# Nanobody variants against a bacterial plasmid maintenance system killer protein

A phenylalanine sat among the acidic residues of one helix in the target, the bacterial plasmid maintenance system killer protein, placing an aromatic ring beside negative charge.

Target sequence: MTEECVVRFEFKKKKIEALYTEEKNAHKYPDVVVDNFFDIMSVIDAAENEQELYPLKGLRFEKLSGRRGKEGQSSLRLNNQWRLIVVIKKDAQGKYILIIDIEDYH

Starting nanobody: QVQLQESGGGLVQPGGSLRLSCAASGFSSFKGNMSWVRQAPGEGREWVSSIIVTLDATYYADSVKGRFTIARDNVKNTLYLLMDSLKSDDTAVYYCARMPNKNIVKSWGQGTQVTVSS

Predicted complex (target, then binder):
């Protein structure tokens, strides 16, 4: 059915959830990072499943290397320096995206 | 500050078409999530469509998919909503808005009335 054609997502950290729902904590990040976070979240909110994120080249949706990748962590590009970290999780209702954090990558 | 001004509304018969416009100032080009939202008499505001400029992505409420098209003209700093196959249920005041997501509204226009009636 097409009525509920979006992927579920949840936030691991209250700080990031409050940024998304109320735009709180925005001062902790560069303005462009916050703007791009909202843009990426709008794409996630509208996506039918996580596979729709891979073709969007600007996102650079990539599994992290090493231990973090073995734990299932992936990144989405916010800009040259900052990343949104996510994990694809599964529960009784199927797959969902867990939003972990916004991280500064030098 | 962003200033938003809608136009293009009017009275139209069912099955007809309209193009709404939203003029925006304070942009060199649109950035972020720009949206159309509508409010029918006695009802809450309903999200209609969004465009995410940085990702060249457009989204529509199920009630308007296939009938409405959101578009922009970067040269004129203008956002459009092209409405086809209009129904009486589309009667509402239509607002252009800056909305980081469906729950947060940073700014609104004044609205333009669309009335679909035979």
């Amino acid at each position: 059915m097409t009525e509920e054609c979006v992927v579920r997502f949840e936030f691991k950290k209250k700080k990031i959830e409050a940024l998304y729902t109320e735009e709180k904590n925005a001062h902790k990040y560069p303005d462009v990072v916050v703007d791009n976070f909202f843009d990426i979240m709008s794409v996630i909110d509208a996506a039918e499943n996580e596979q729709e994120l891979y073709p969007l080249k600007g996102l650079r949706f990539e599994k992290l290397s090493g231990r973090r990748g073995k734990e299932g962590q992936s990144s989405l590009r916010l800009n040259n320096q900052w990343r949104l970290i996510v994990v694809i999780k599964k529960d009784a209702q199927g797959k969902y995206i867990l939003i972990i954090d916004i991280e500064d990558y030098h | 500050q962003v200033q938003l001004q809608e136009s293009g509304g009017g009275l139209v018969q069912p099955g007809g078409s309209l193009r709404l416009s939203c003029a925006a100032s304070g942009f060199s080009s649109f950035k972020g999530n720009m949206s159309w939202v509508r409010q029918a008499p006695g009802e809450g505001r309903e999200w209609v469509s969004s465009i995410i400029v940085t990702l060249d992505a457009t989204y529509y409420a199920d009630s308007v998919k296939g009938r409405f098209t959101i578009a922009r003209d970067n040269v004129k700093n203008t956002l459009y909503l092209l409405m086809d196959s209009l129904k009486s249920d589309d009667t509402a005041v239509y607002y252009c808005a800056r909305m980081p997501n469906k729950n947060i509204v940073k700014s609104w226009g004044q609205g333009t009335q669309v009335t679909v009636s035979s």

That phenylalanine was target F38. Numbering runs sequentially along each chain and follows no antibody scheme. All structures and binding changes here were computed predictions, not observations. Each variant was made from, and compared with, the best design so far, called the incumbent.

## 1. L55F

Binder L55, in CDR2, had no assignable contacts because the starting nanobody could not be placed reliably. Under L55F, the predicted interface became far stronger, and the variant became the incumbent. The ring packed against target D39, I40, V43 and L59, probably covering this largely hydrophobic patch better than leucine could.

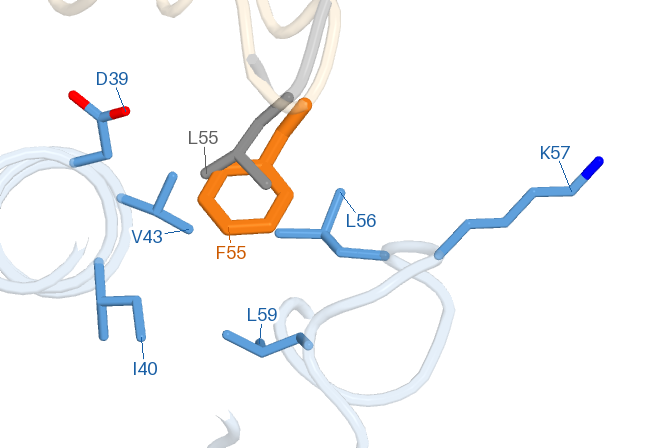
L55F beside target D39, I40, V43 and L59, with the old side chain gray, the new one orange and target residues blue. Dashes in these pictures mark polar contacts in a single prediction; the text goes by what most predictions agree on, which may be fewer bonds.

## 2. I104S

Binder I104, in CDR3, rested against target F38. In a word, the prediction for I104S was worse, and by a wide margin. The nanobody no longer had a dependable placement, suggesting that small, polar serine could not replace the hydrophobic contact.

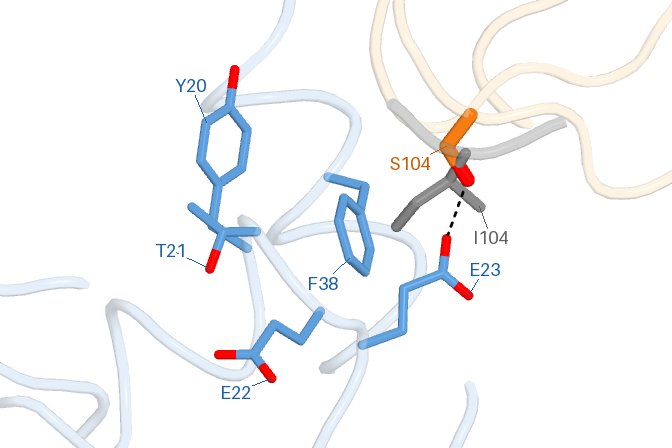
I104S beside target T21, E22, E23 and F38.

## 3. P100R

In CDR3, binder P100 touched target F38 and hydrogen-bonded through its backbone to target S42. Due to P100R, the modelled interaction was greatly reinforced, and the change was carried forward.

Arginine kept both contacts and added packing and salt bridges with target E23 and D35, while binder I104 reached target E22. Its long stem and broad, positively charged tip apparently suited an aromatic ring flanked by acids.

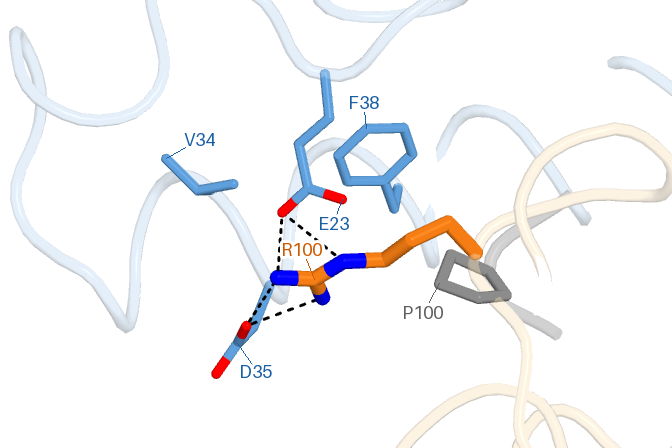
P100R beside target E23, D35 and F38.

## 4. G32D and R100K

Binder G32, in CDR1, grazed target D39, while R100 bridged target E23 and D35. Following G32D and R100K, predicted binding was sharply reduced.

Lysine kept the D35 bridge but lost E23, and the aspartate found no lasting partner. New contacts from binder D62 and K65 to target E4 and E48, respectively, did not compensate. Either losing E23 or placing an acid near D39 could have been responsible.

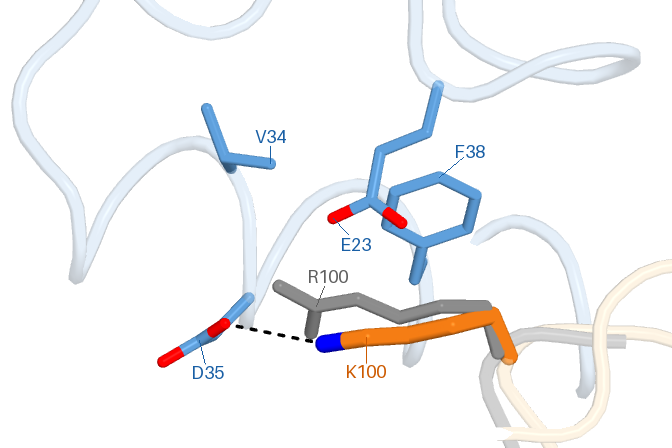
R100K beside target E23, D35 and F38.

## 5. N101R

Binder N101, in CDR3, hydrogen-bonded to the backbone of target Y20. After N101R, the expected affinity was lower.

Arginine bonded to the backbones of target Y20 and T21 and leaned on Y20 and F38. However, binder R100 lost its D35 packing and S42 bond, and binder I104 left E22. The larger residue seemed to gain contacts at its neighbours' expense.

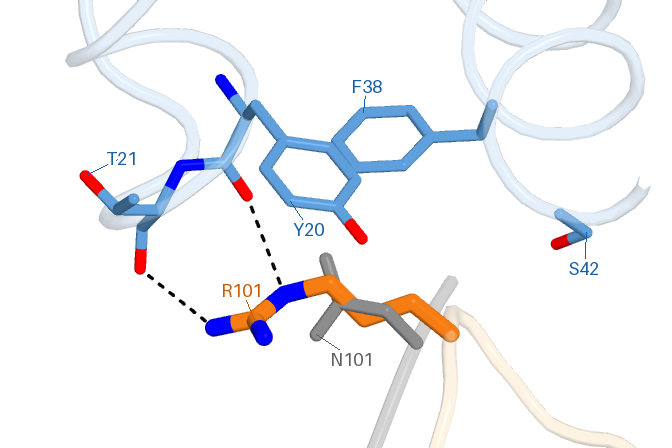
N101R beside target Y20, T21, F38 and S42.

## 6. R100I

Binder R100 lay against target F38 while pairing with E23 and D35. Under R100I, the computed interface became weaker. Isoleucine preserved the F38 packing and the backbone bond to target S42, but formed neither salt bridge. Binder K31 picked up D35, probably only a partial replacement.

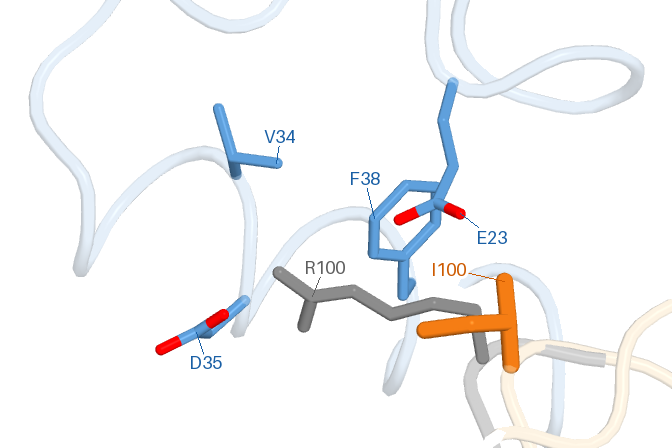
R100I beside target E23, D35 and F38.

## 7. N33K

Binder N33, in CDR1, hydrogen-bonded to target S42. Summed up in a word, the prediction for N33K was neutral, and the incumbent stayed. Lysine only brushed target D39 and S42, which suggested that this hydrogen bond was dispensable.

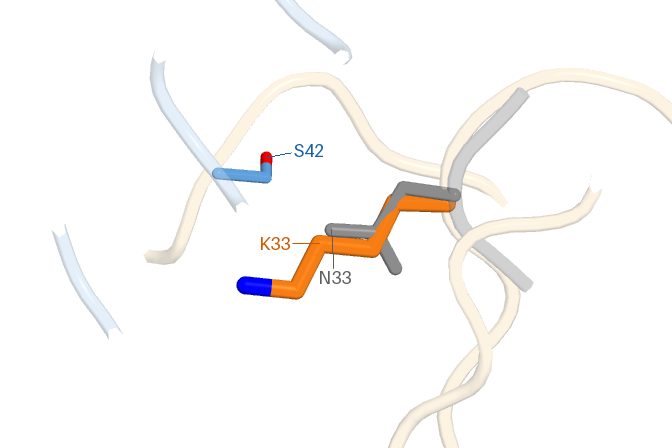
N33K beside target S42.

## 8. R100T

Binder R100 engaged target E23, D35, F38 and S42. Due to R100T, the predicted interaction was badly undermined.

Threonine touched E23 and F38 and hydrogen-bonded to E23, but lacked the salt bridges and the S42 bond. Binder K31 paired with D35, while binder I104 lost target E22. A short, neutral side chain apparently could not match arginine's reach and charge.

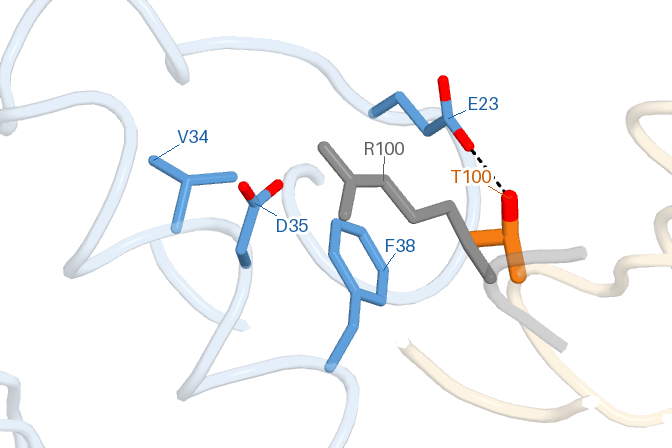
R100T beside target E23, D35 and F38.

## 9. G32Q

Binder G32 made only glancing contact with target D39. Following G32Q, modelled binding was reduced. Glutamine gained no stable contact, and binder I52 came away from target V43. Adding a side chain may have shifted the neighbouring loop.

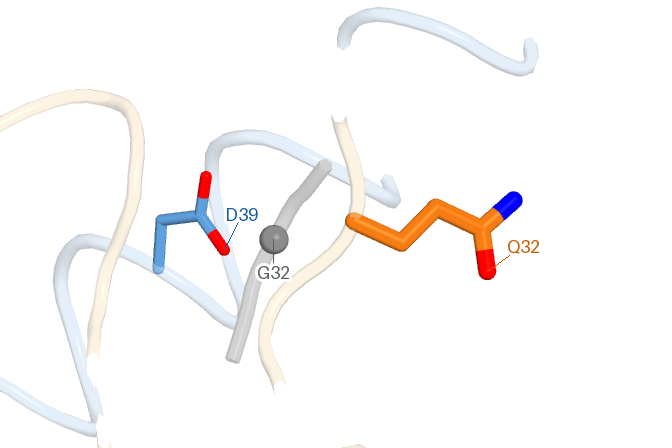
G32Q beside target D39.

## 10. I104T

In the incumbent, I104 packed against target E22, E23 and F38. After I104T, the predicted affinity was lower. Threonine held none of these steadily, and binder R100 lost its D35 packing and S42 bond. Hydrophobic bulk here probably helped seat the rest of CDR3.

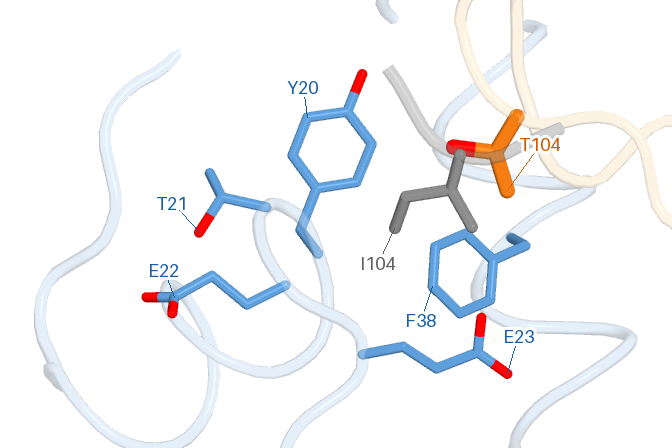
I104T beside target E22, E23 and F38.

## 11. I52T

Binder I52, in CDR2, lay across target D39, S42 and V43. Under I52T, the modelled interface became much weaker. Threonine merely skimmed S42, and binder R100 lost its backbone bond to that serine. A smaller side chain bearing a hydroxyl was probably a poor partner for nonpolar V43.

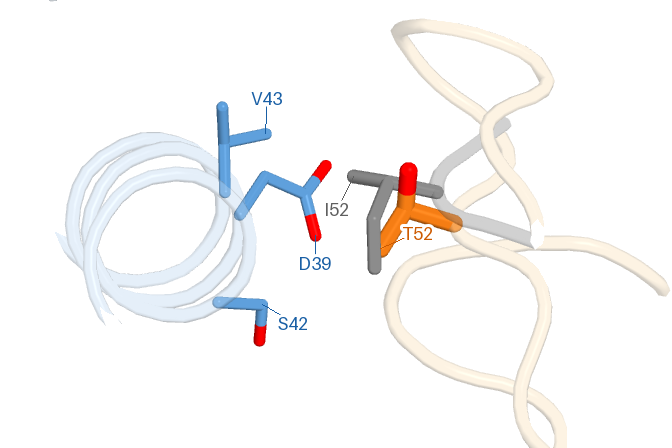
I52T beside target D39, S42 and V43.

## 12. R100P and K106R

Binder R100 formed salt bridges with target E23 and D35, and K106, also in CDR3, shared E23. In a word, the forecast for R100P with K106R was worse, and greatly so.

Binder R106 bridged both acids, proline retained target F38 and S42, and binder T54 lost its packing on target D39. Given variant 3, removing R100 was the likelier cause: supplying its charge from another position did not appear sufficient.

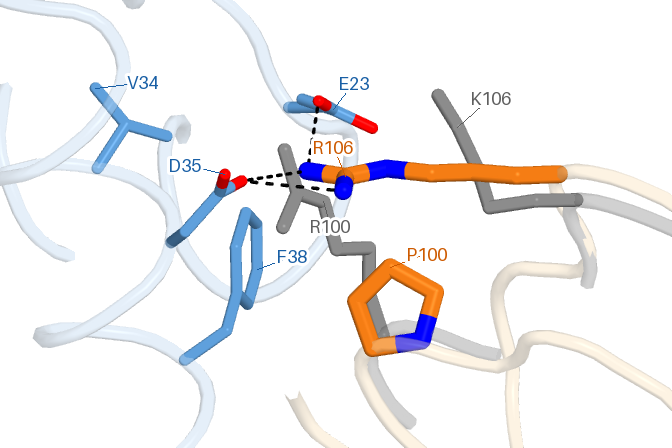
The R100P and K106R variant near target E23, D35 and F38.

## 13. I104L

Binder I104 touched target E22, E23 and F38. With I104L, the computed interaction was essentially undisturbed, and the incumbent kept isoleucine. Leucine settled against target T21, E22 and F38, suggesting that size and hydrophobicity mattered more than exact branching.

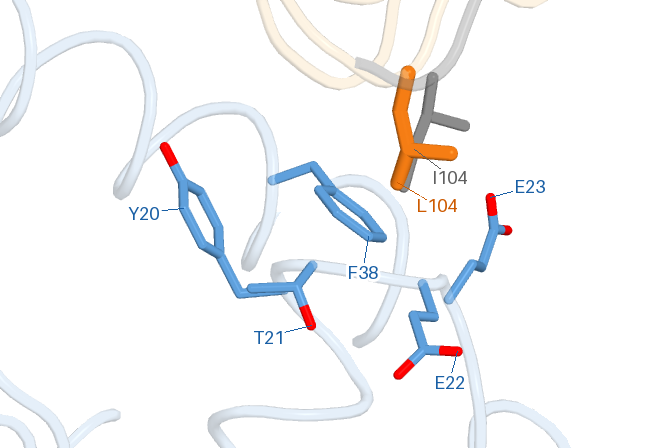
I104L beside target T21, E22, E23 and F38.

## 14. I52F and N101L

Binder I52 contacted target D39, S42 and V43, while N101 bonded to the backbone of target Y20. Following I52F and N101L, predicted binding was severely reduced.

The nanobody could not be positioned with confidence. The ring may have crowded the helix, or leucine's inability to make a side-chain hydrogen bond may have mattered, but neither change was tested alone.

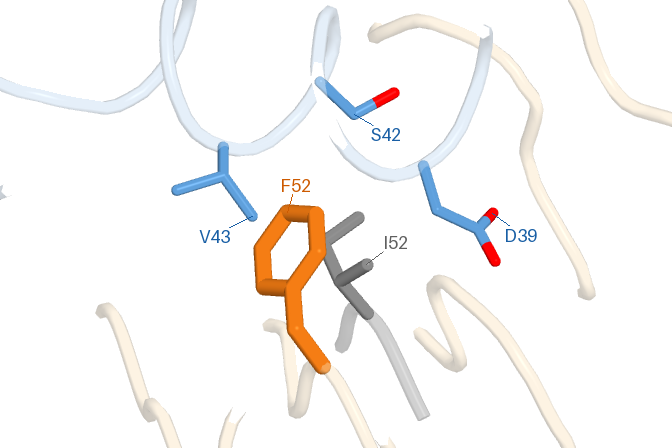
I52F beside target D39, S42 and V43.

## 15. G32R and F55V

Binder G32 scarcely met target D39, whereas F55 covered target D39, I40, V43 and L59. After G32R and F55V, the expected affinity was far lower.

Arginine packed against target D35, hydrogen-bonded to N36 and formed a salt bridge with D39, but valine reached only L59. Lost aromatic packing plausibly outweighed the polar gains, although replacing glycine could have carried its own cost.

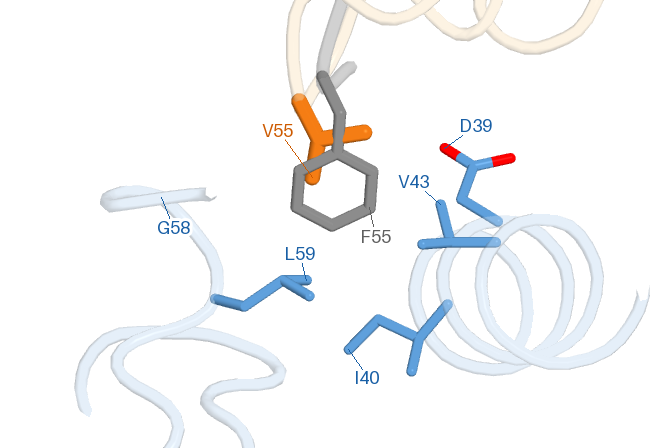
F55V beside target D39, I40, V43 and L59.

## 16. N33D and I104V

Binder N33 bonded to target S42, and I104 rested on target E22, E23 and F38. Under N33D and I104V, the predicted interface became far weaker.

Aspartate only grazed target D39 and S42, and valine had no persistent contact. Binder R100 lost its E23 and D35 packing and its S42 bond. Repulsion near D39, a side chain too short at 104, or both could explain the result.

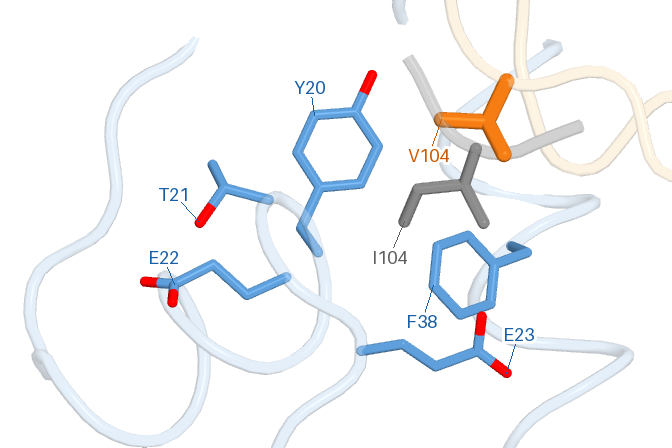
I104V beside target E22, E23 and F38.

## 17. F30L and I52V

Binder F30, in CDR1, had no regular target partner, while I52 touched target D39, S42 and V43. In a word, the prediction for F30L with I52V was better, and both changes entered the incumbent.

Leucine likewise made no lasting contact, and valine kept D39 and V43. The contacts did not explain the gain, and neither change could be credited separately.

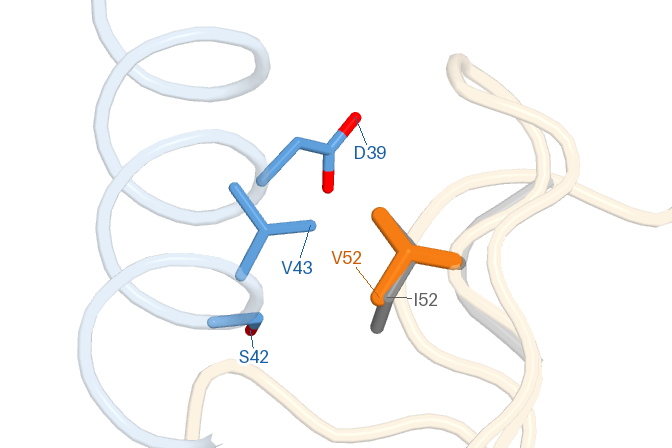
I52V beside target D39, S42 and V43.

## 18. N101M

Binder N101 now packed against target Y20 as well as bonding to its backbone. Due to N101M, the modelled interaction was undermined.

Methionine touched target Y20, T21 and F38 without that bond. Binder F55 gained target G58 and binder K102 paired with target D45, but binder N33 lost its S42 bond and R100 its E23 and D35 packing. As with N101R, a longer side chain seemed to unsettle R100.

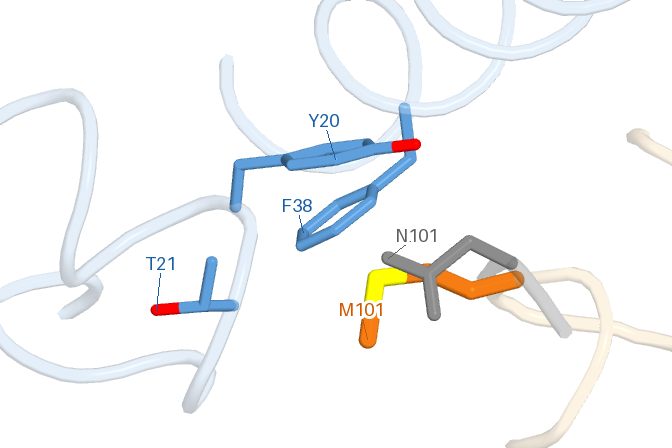
N101M beside target Y20, T21 and F38.

## The final design and the target's preferences

The best design was variant 17, carrying F30L, I52V, L55F and P100R. It had a confidently modelled interface and was predicted to bind far better than the start.

Final sequence: QVQLQESGGGLVQPGGSLRLSCAASGFSSLKGNMSWVRQAPGEGREWVSSIVVTFDATYYADSVKGRFTIARDNVKNTLYLLMDSLKSDDTAVYYCARMRNKNIVKSWGQGTQVTVSS

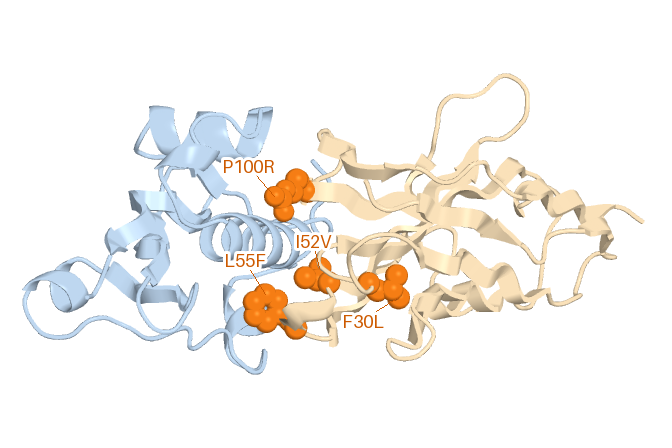
The whole final complex, with the target pale blue, the binder pale orange and side chains that differ from the start as orange spheres.

The predictions favored two anchors on the binder. In CDR2, phenylalanine at 55 covered the patch around target I40, V43 and L59, supported by valine or isoleucine at 52. Binder T54 bonded to target D39 and binder Y59 packed against target V43 and A46, though neither was varied.

In CDR3, they favored arginine at 100, lying on target F38 and bridging E23 and D35, with binder K106 also pairing with E23. Around it, they preferred compact, hydrogen-bonding asparagine at 101 and isoleucine or leucine at 104.

The predictions argued against replacing R100, putting small polar residues at 52 or 104, or lengthening 101. Every variant that replaced binder G32 also fared worse. Acids at 32 or 33, a ring at 52 and valine at 55 were suspect, but appeared only alongside other changes. New contacts were generally a poor trade when they loosened either anchor.